Student: The target is a rhodanese domain-containing protein from unclassified Bacteroidota, possibly just one domain of it: MIYDKIITPLQLKKKIANEDELFIIDTRENTSFLKPIDSAIRLPASKIMEKLDTLPKEKPIILYCSHGVDSFFLMNILITEYGYTDVYSLKSGLEGWHKFIEKGAQ

The starting design is an 84-residue minibinder: DPLEELFKLFLKFKSAGLVKLFKKALKFFFKYLKEEFGPPNPGFDVDKFLDKAWEKYKESAEDDDDERAAFENMFREFREALRQ

A model of the two together, with the target as the first chain:
Amino acid sequence: MIYDKIITPLQLKKKIANEDELFIIDTRENTSFLKPIDSAIRLPASKIMEKLDTLPKEKPIILYCSHGVDSFFLMNILITEYGYTDVYSLKSGLEGWHKFIEKGAQ
Amino acid sequence: DPLEELFKLFLKFKSAGLVKLFKKALKFFFKYLKEEFGPPNPGFDVDKFLDKAWEKYKESAEDDDDERAAFENMFREFREALRQ
Repeated sequence: MIYDKIITPLQLKKKIANEDELFIIDTRENTSFLKPIDSAIRLPASKIMEKLDTLPKEKPIILYCSHGVDSFFLMNILITEYGYTDVYSLKSGLEGWHKFIEKGAQ
Repeated sequence: DPLEELFKLFLKFKSAGLVKLFKKALKFFFKYLKEEFGPPNPGFDVDKFLDKAWEKYKESAEDDDDERAAFENMFREFREALRQ
């Protein structure tokens, strides 16, 4: 189900610890006021929309934006219309990630 | 602000010629919101959220009657689903 692909910061932390070939993609159009997740590749949502079938299909992809809206839409379309099976969206986006890291939660 | 992000996202999809895909994804997004913020959530007023989203959308979509009607229908469907 598509909603199982909405992952929490704890789930992302676990994936980072366990997976060497994880693609974390920062989809924000402007990244200047919140530090991106370490090892994230910046690829703005507008650029992804230009050619939706160009992302790796066999590799886990984590999409995130500021609050989880853009990344949810992109993940949904990639899964439902473009045959992706291993694409996730970070719940509450980068803001949720930073709150999780600041609290030191496991 | 999720409403502001949704509106900006719509504009990106419209600019890319992908409004049909946006419409499909929006149905899933509203279903997700219903599960996260449905009737048991005392701090979230679904009707006020939908009214604000609709007013903001109307301000940007005035030049395309088919596109406007499609979004009106989506908001109506979502509002009806949340009342059940």

How does it sit on the target?

Tutor: All structures and binding effects here are computed, not measured. The binder lays its first two helices across a largely hydrophobic patch. Its Leu6, Leu9, Phe22, Ala25, Leu26 and Phe29 surround the target's Phe73, while its Phe28 and Tyr32 reach the target's Phe72 and N-terminal residues. At the edges, binder Lys12, Lys24 and Glu36 form salt bridges.

Student: Would the binder bind better or worse after Leu21Ser, in helix 2?

Tutor: Better, by prediction. Leucine packs against the target's Ile77 and Glu81. Serine keeps the Ile77 contact and hydrogen-bonds to Glu81, although binder Lys24 loses its salt bridge to that residue. A small hydroxyl plausibly suits a carboxylate neighbour better than a greasy side chain does. This candidate becomes the incumbent, the design on which further mutations are made.

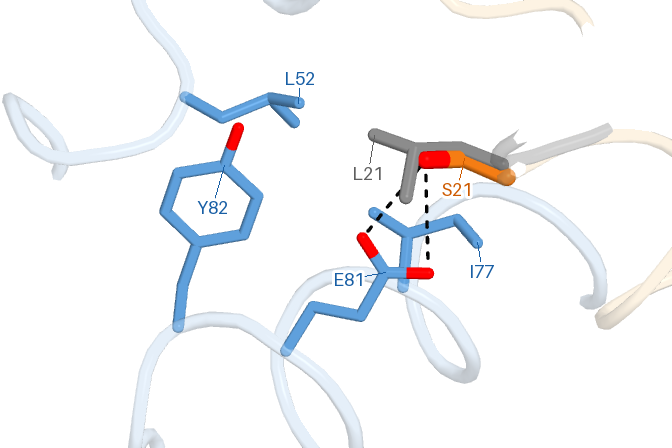
Leu21Ser near the target's Ile77 and Glu81, with the old side chain gray, the new one orange and target residues blue. Only one of the repeated predictions is pictured each time, with dashes for its possible hydrogen bonds; the discussion ignores those that don't recur across predictions.

Student: Does Phe13Trp, in helix 1, improve binding?

Tutor: No, predicted binding is far worse. Phenylalanine nestles among the target's Met49, Phe73 and Ile77, whereas the tryptophan candidate has no reliable placement. The larger ring may not fit there.

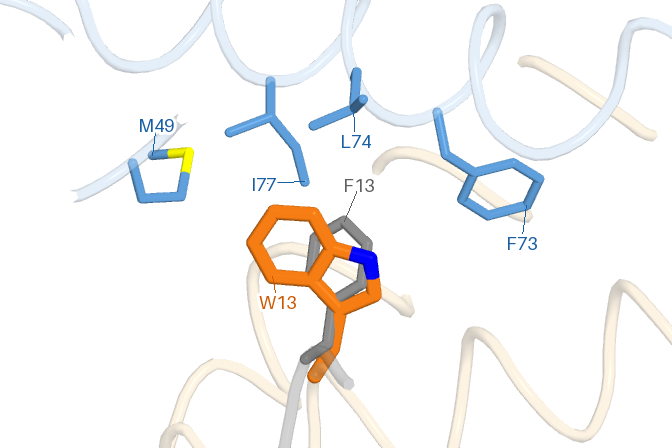
Phe13Trp with the target's Met49, Phe73, Leu74 and Ile77.

Student: What happens to affinity when Lys12Ala, Lys24Leu and Phe29Asp are introduced together?

Tutor: Predicted affinity falls steeply, and no convincing complex forms. Lys12 gives up salt bridges to the target's Glu29 and Asp70, while Lys24 has only a glancing contact to lose. Phe29Asp brings a charge to the target's nonpolar Val69, Phe72 and Phe73. That looks costly, but the three effects can't be separated.

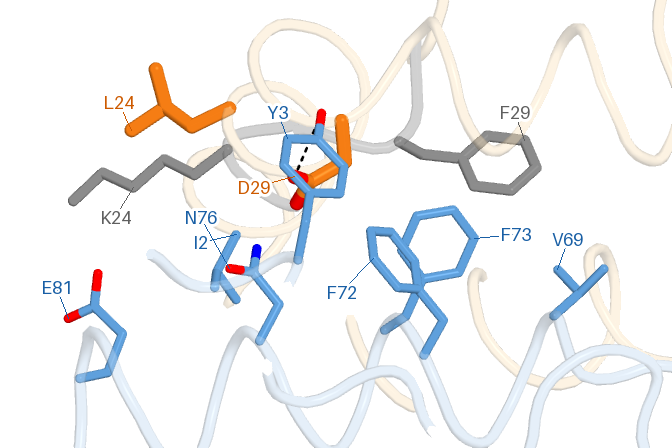
Phe29Asp and Lys24Leu with target residues including Val69, Phe72, Phe73 and Glu81.

Student: Does Leu6Tyr, in helix 1, strengthen the binder's hold?

Tutor: No, it is expected to get much weaker. Leucine rests on the target's Phe73, and with tyrosine the binder finds no dependable position. A long, rigid ring with a polar tip probably fits this spot poorly.

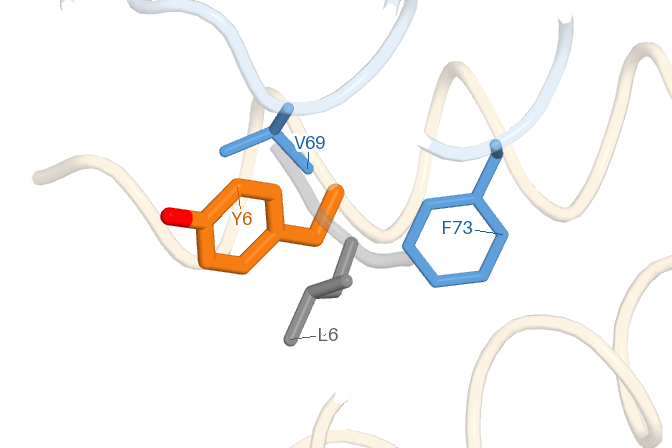
Leu6Tyr overlaid on the earlier design's pose, beside the target's Val69 and Phe73.

Student: What happens to binding when the binder carries Tyr32Arg, in helix 2?

Tutor: It probably deteriorates badly. Tyrosine lies against the target's Tyr3 and Ile6, and the arginine candidate can't be placed with confidence. A flexible, charged side chain is presumably a poor substitute for a ring on these hydrophobic partners.

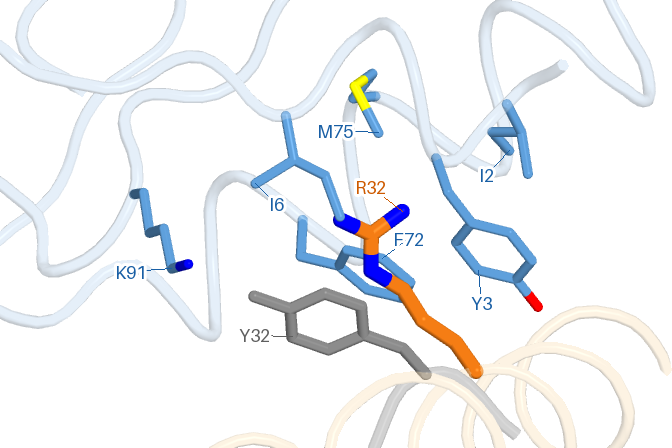
Tyr32Arg overlaid on the earlier design's pose, near the target's Tyr3, Ile6 and Phe72.

Student: How would you tag Glu5Val, in helix 1: better, worse or tie?

Tutor: A predicted tie. Glutamate touches and hydrogen-bonds to the target's His67, while valine leans on the target's Val69 instead. One modest contact seems to replace another, and the incumbent keeps Glu5.

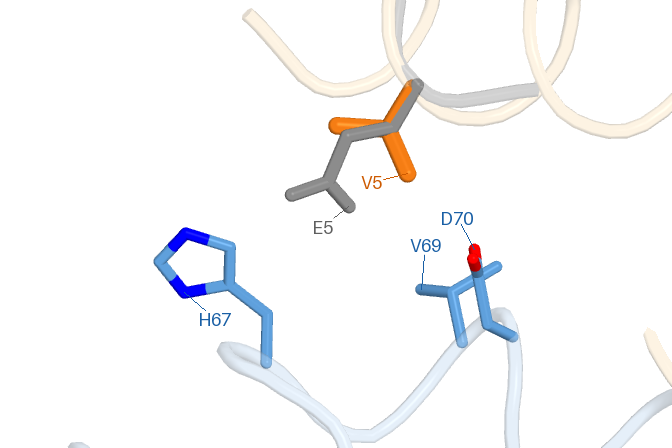
Glu5Val with the target's His67, Val69 and Asp70.

Student: Would it bind better or worse with Glu5Ile, Phe28Leu and Phe29His?

Tutor: Far worse, the prediction says. Ile5 trades the target's His67 for Val69, as valine does. Phe28 spans the target's Ile2, Tyr3, Phe72 and Asn76, but leucine only grazes Tyr3. His29 keeps Phe72 and hydrogen-bonds to Tyr3 and Asn76, yet leaves Val69 and Phe73. The new bonds may not repay the lost packing, though no single mutation can be blamed.

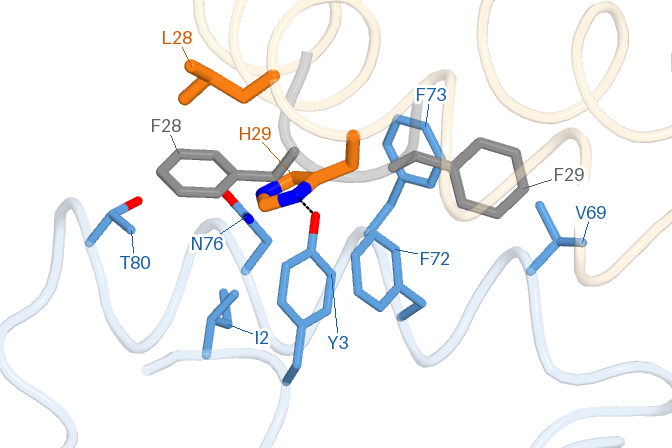
Phe29His and Phe28Leu with target residues including Tyr3, Phe72, Phe73 and Asn76.

Student: Do Leu9Glu, Phe13Leu and Phe29Glu together improve binding?

Tutor: No, they make modelled binding far worse, leaving no trustworthy pose. All three original side chains touch the target's Phe73. The candidate shrinks one and puts negative charges on the others, with Glu9 near the target's acidic Asp70. Burial of charge and repulsion could both contribute.

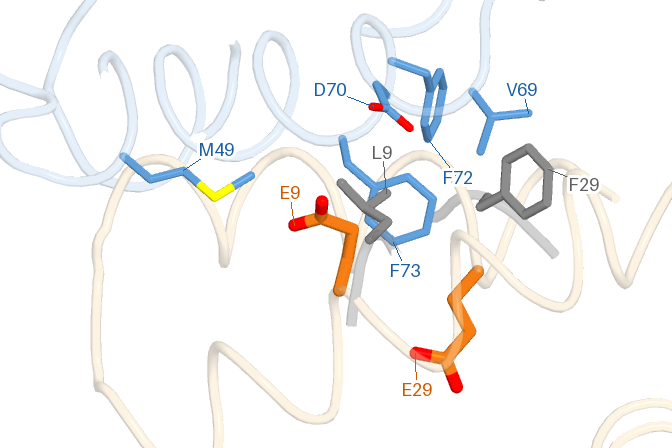
Phe29Glu and Leu9Glu overlaid on the earlier design's pose, near the target's Asp70, Phe72 and Phe73.

Student: What happens to affinity with Lys8His, Phe28Asn and Pro40Glu?

Tutor: Computed affinity rises sharply, making this the new incumbent. Binder position 8, in helix 1, and position 40, in a loop, have no lasting target contact before or after. Asn28 still touches the target's Ile2 and Phe72, drops Tyr3, and hydrogen-bonds to Asn76, a natural partner for an amide. Helix 1 also adjusts: Pro2 meets the target's His67 as Glu5 lets go, and Leu6 gains the target's Val69. Asn28 is a tempting explanation, but the credit belongs to the set.

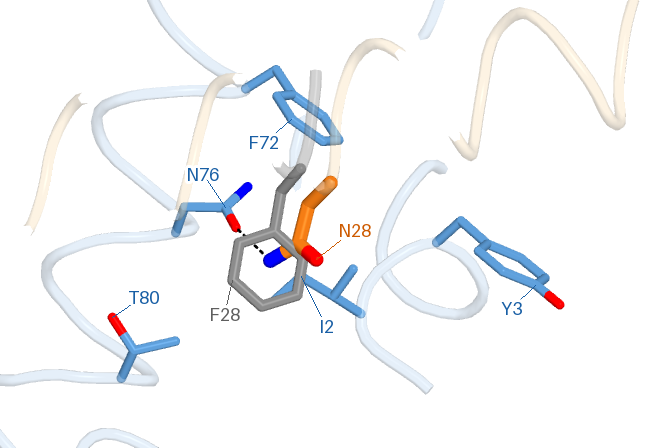
Phe28Asn with the target's Ile2, Tyr3, Phe72 and Asn76.

Student: Does Leu9Ile, in helix 1, strengthen the hold?

Tutor: No, predicted binding gets weaker. Leucine now reaches the target's Met49, Asp70 and Leu74. Isoleucine keeps Asp70 but swaps the other two for Val69 and Phe73, and binder Pro2 and Leu6 each lose a contact. Branching next to the backbone may change how the helix seats.

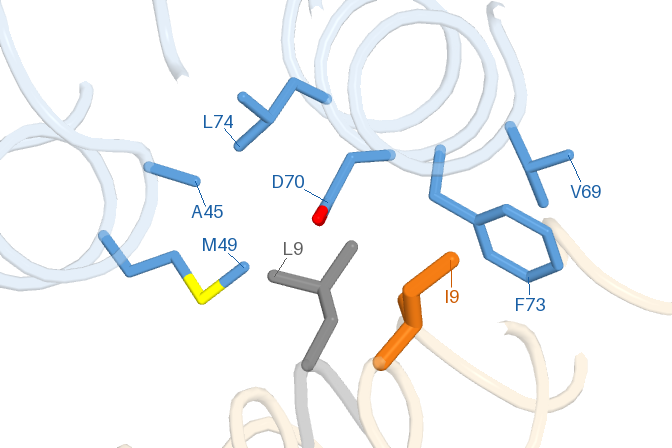
Leu9Ile with the target's Met49, Val69, Asp70, Phe73 and Leu74.

Student: What happens when the binder carries Leu9Ile, Lys12Val and Phe29Tyr?

Tutor: Binding probably deteriorates. Ile9 again misses the target's Met49, which Val12 picks up in place of lysine's contact with the target's Ser46. Tyr29 keeps phenylalanine's partners, but binder Asn28 loses its hydrogen bond. Leu9Ile is unfavorable alone, so the other mutations' share is unclear.

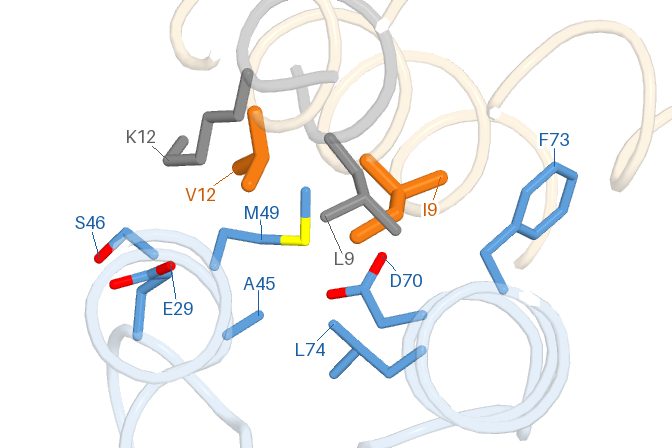
Leu9Ile and Lys12Val with target residues including Ser46, Met49, Asp70 and Phe73.

Student: Better, worse or tie for Asp1Ser, Leu9Ile and Lys48Gly?

Tutor: Worse, as modelled. Binder positions 1, at the terminus, and 48, in helix 3, have no persistent target contact either way. Ile9 shifts from the target's Met49 and Leu74 to Val69 and Phe73, just as it does alone, which could account for the decline.

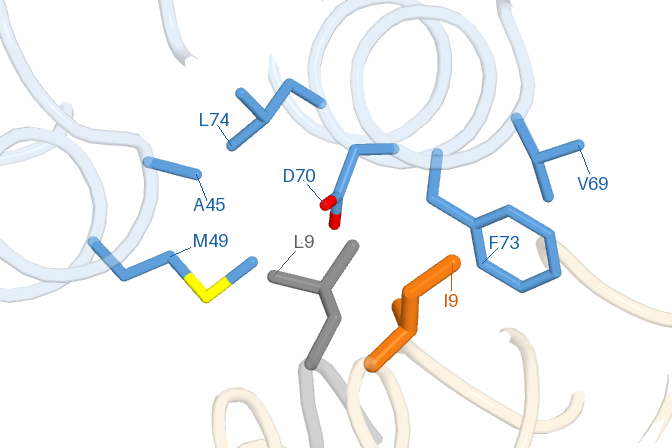
Leu9Ile among the target's Met49, Val69, Asp70, Phe73 and Leu74.

Student: Would it bind better or worse after Phe29Tyr alone?

Tutor: Worse, apparently, going by the prediction. Both rings touch the target's Val69, Phe72 and Phe73, so the direct contacts don't explain it. The added hydroxyl may be awkward in this nonpolar site, and helix 1 does shift, with binder Pro2, Leu6 and Leu9 each losing a partner.

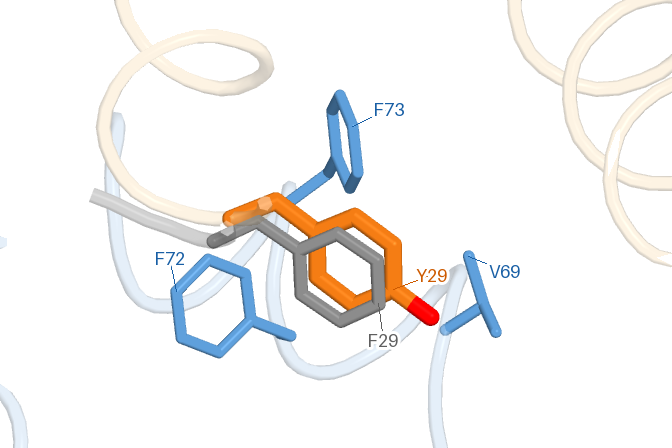
Phe29Tyr with the target's Val69, Phe72 and Phe73.

Student: Do Leu6Met, Ser21Arg and Phe29Ile improve binding?

Tutor: No, computed binding is far worse, with no credible docking. Leu6 and Phe29 both cover the target's Val69 and Phe73, and Ser21 supplies the hydrogen bond to the target's Glu81. Arginine could in principle pair with Glu81, but it is much bulkier, and isoleucine lacks phenylalanine's flat ring. Which change matters most is unresolved.

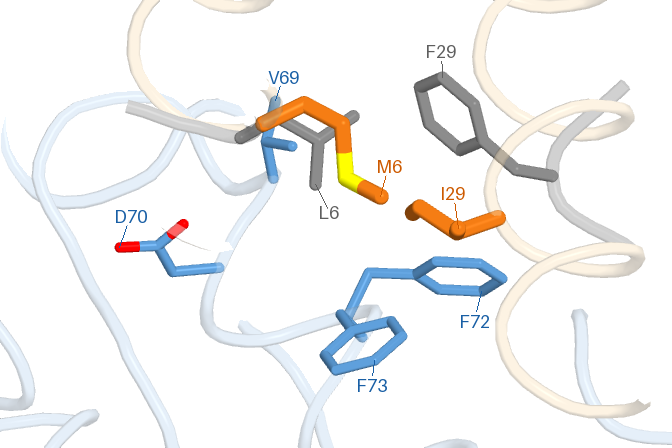
Phe29Ile and Leu6Met with the target's Val69, Asp70, Phe72 and Phe73.

Student: What happens to affinity with Leu9Met, Phe22Trp and Leu26Trp?

Tutor: It is predicted to fall a long way. Met9 keeps the target's Asp70 and gains Phe73, but loses Met49 and Leu74. In helix 2, Trp22 still touches Phe73, whereas Trp26 no longer does, and binder Leu6 comes away too. The combined bulk may crowd the helices around Phe73.

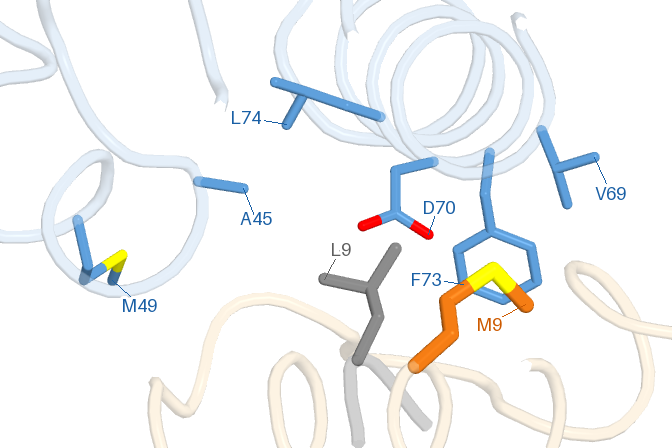
Leu9Met with the target's Met49, Asp70, Phe73 and Leu74.

Student: Does Asp1Ser alone strengthen the hold?

Tutor: No, predicted binding stays roughly where it was. Neither side chain at this loose end settles against the target, so little seems at stake. The incumbent keeps Asp1.

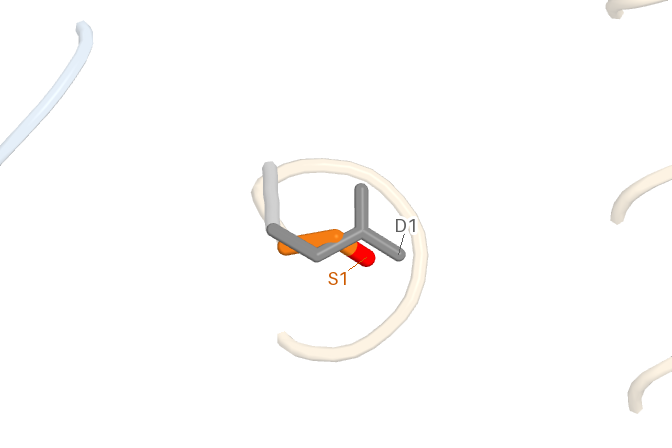
Asp1Ser, with no target residue close enough to draw.

Student: What happens when the binder carries Leu6Thr?

Tutor: Binding probably deteriorates. Leucine touches the target's Val69 and Phe73. Threonine keeps Val69 and hydrogen-bonds to the target's Asp70, but no longer reaches Phe73. Taken with tyrosine, this suggests the position needs a nonpolar side chain of about leucine's size.

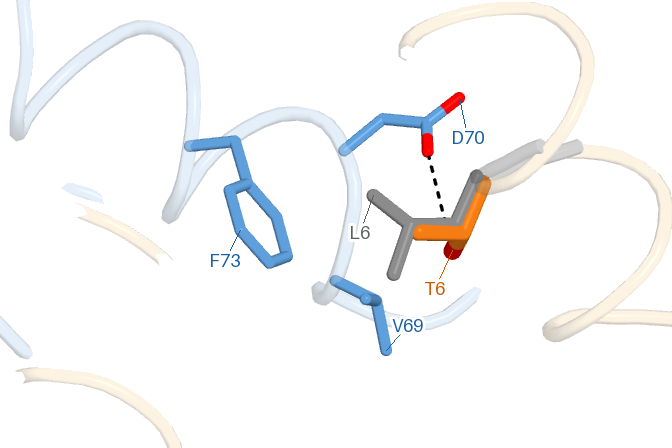
Leu6Thr with the target's Val69, Asp70 and Phe73.

Student: Better, worse or tie for Pro2Met, at the start of helix 1?

Tutor: Worse, by computation. Proline rests on the target's His67, while methionine finds no stable partner, and binder Leu6 and Leu9 lose the target's Val69 and Met49, respectively. Proline's rigid ring may help start the helix and position its tip.

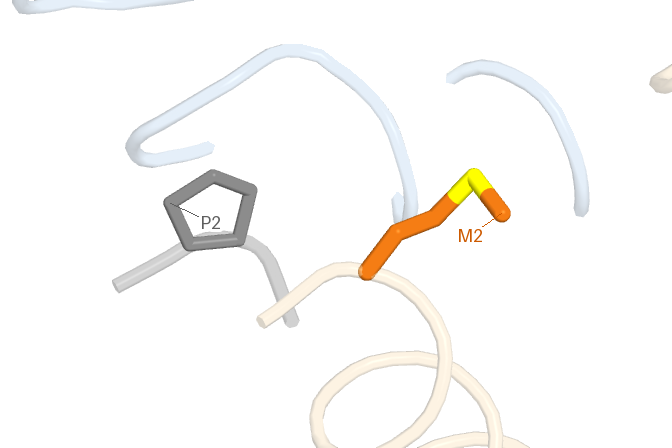
Pro2Met, with the old binder overlaid on the new pose and no target residue near enough to draw.

Student: Which design is best overall?

Tutor: The incumbent carrying Leu21Ser, Lys8His, Phe28Asn and Pro40Glu. It has a confidently modelled interface and is predicted to bind far better than the start. Its sequence is: DPLEELFHLFLKFKSAGLVKSFKKALKNFFKYLKEEFGPENPGFDVDKFLDKAWEKYKESAEDDDDERAAFENMFREFREALRQ

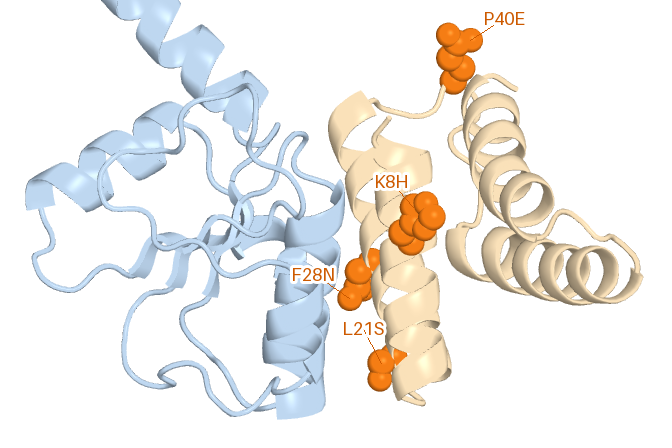
The final complex, with the target pale blue, the binder pale orange and side chains that differ from the start as orange spheres.

Student: So what does this target want from a binder?

Tutor: The predictions favor a closely fitted hydrophobic core around the target's Phe73. On the binder, that means leucine at 6 and 9 and phenylalanine at 13 and 29, supported by Phe22, Ala25 and Leu26. Tyr32 covers the target's Tyr3 and Ile6, and Pro2 meets its His67.

At the rim, they favor small polar side chains with a partner: binder Ser21 for the target's Glu81 and, though seen only within a set, binder Asn28 for the target's Asn76. Binder positions 1 and 5 tolerate the substitutions made there singly.

They argue against larger rings or charges in the core, arginine at 32, and trading core packing for a hydrogen bond. Even changes as mild as Leu9Ile and Phe29Tyr are predicted to weaken binding.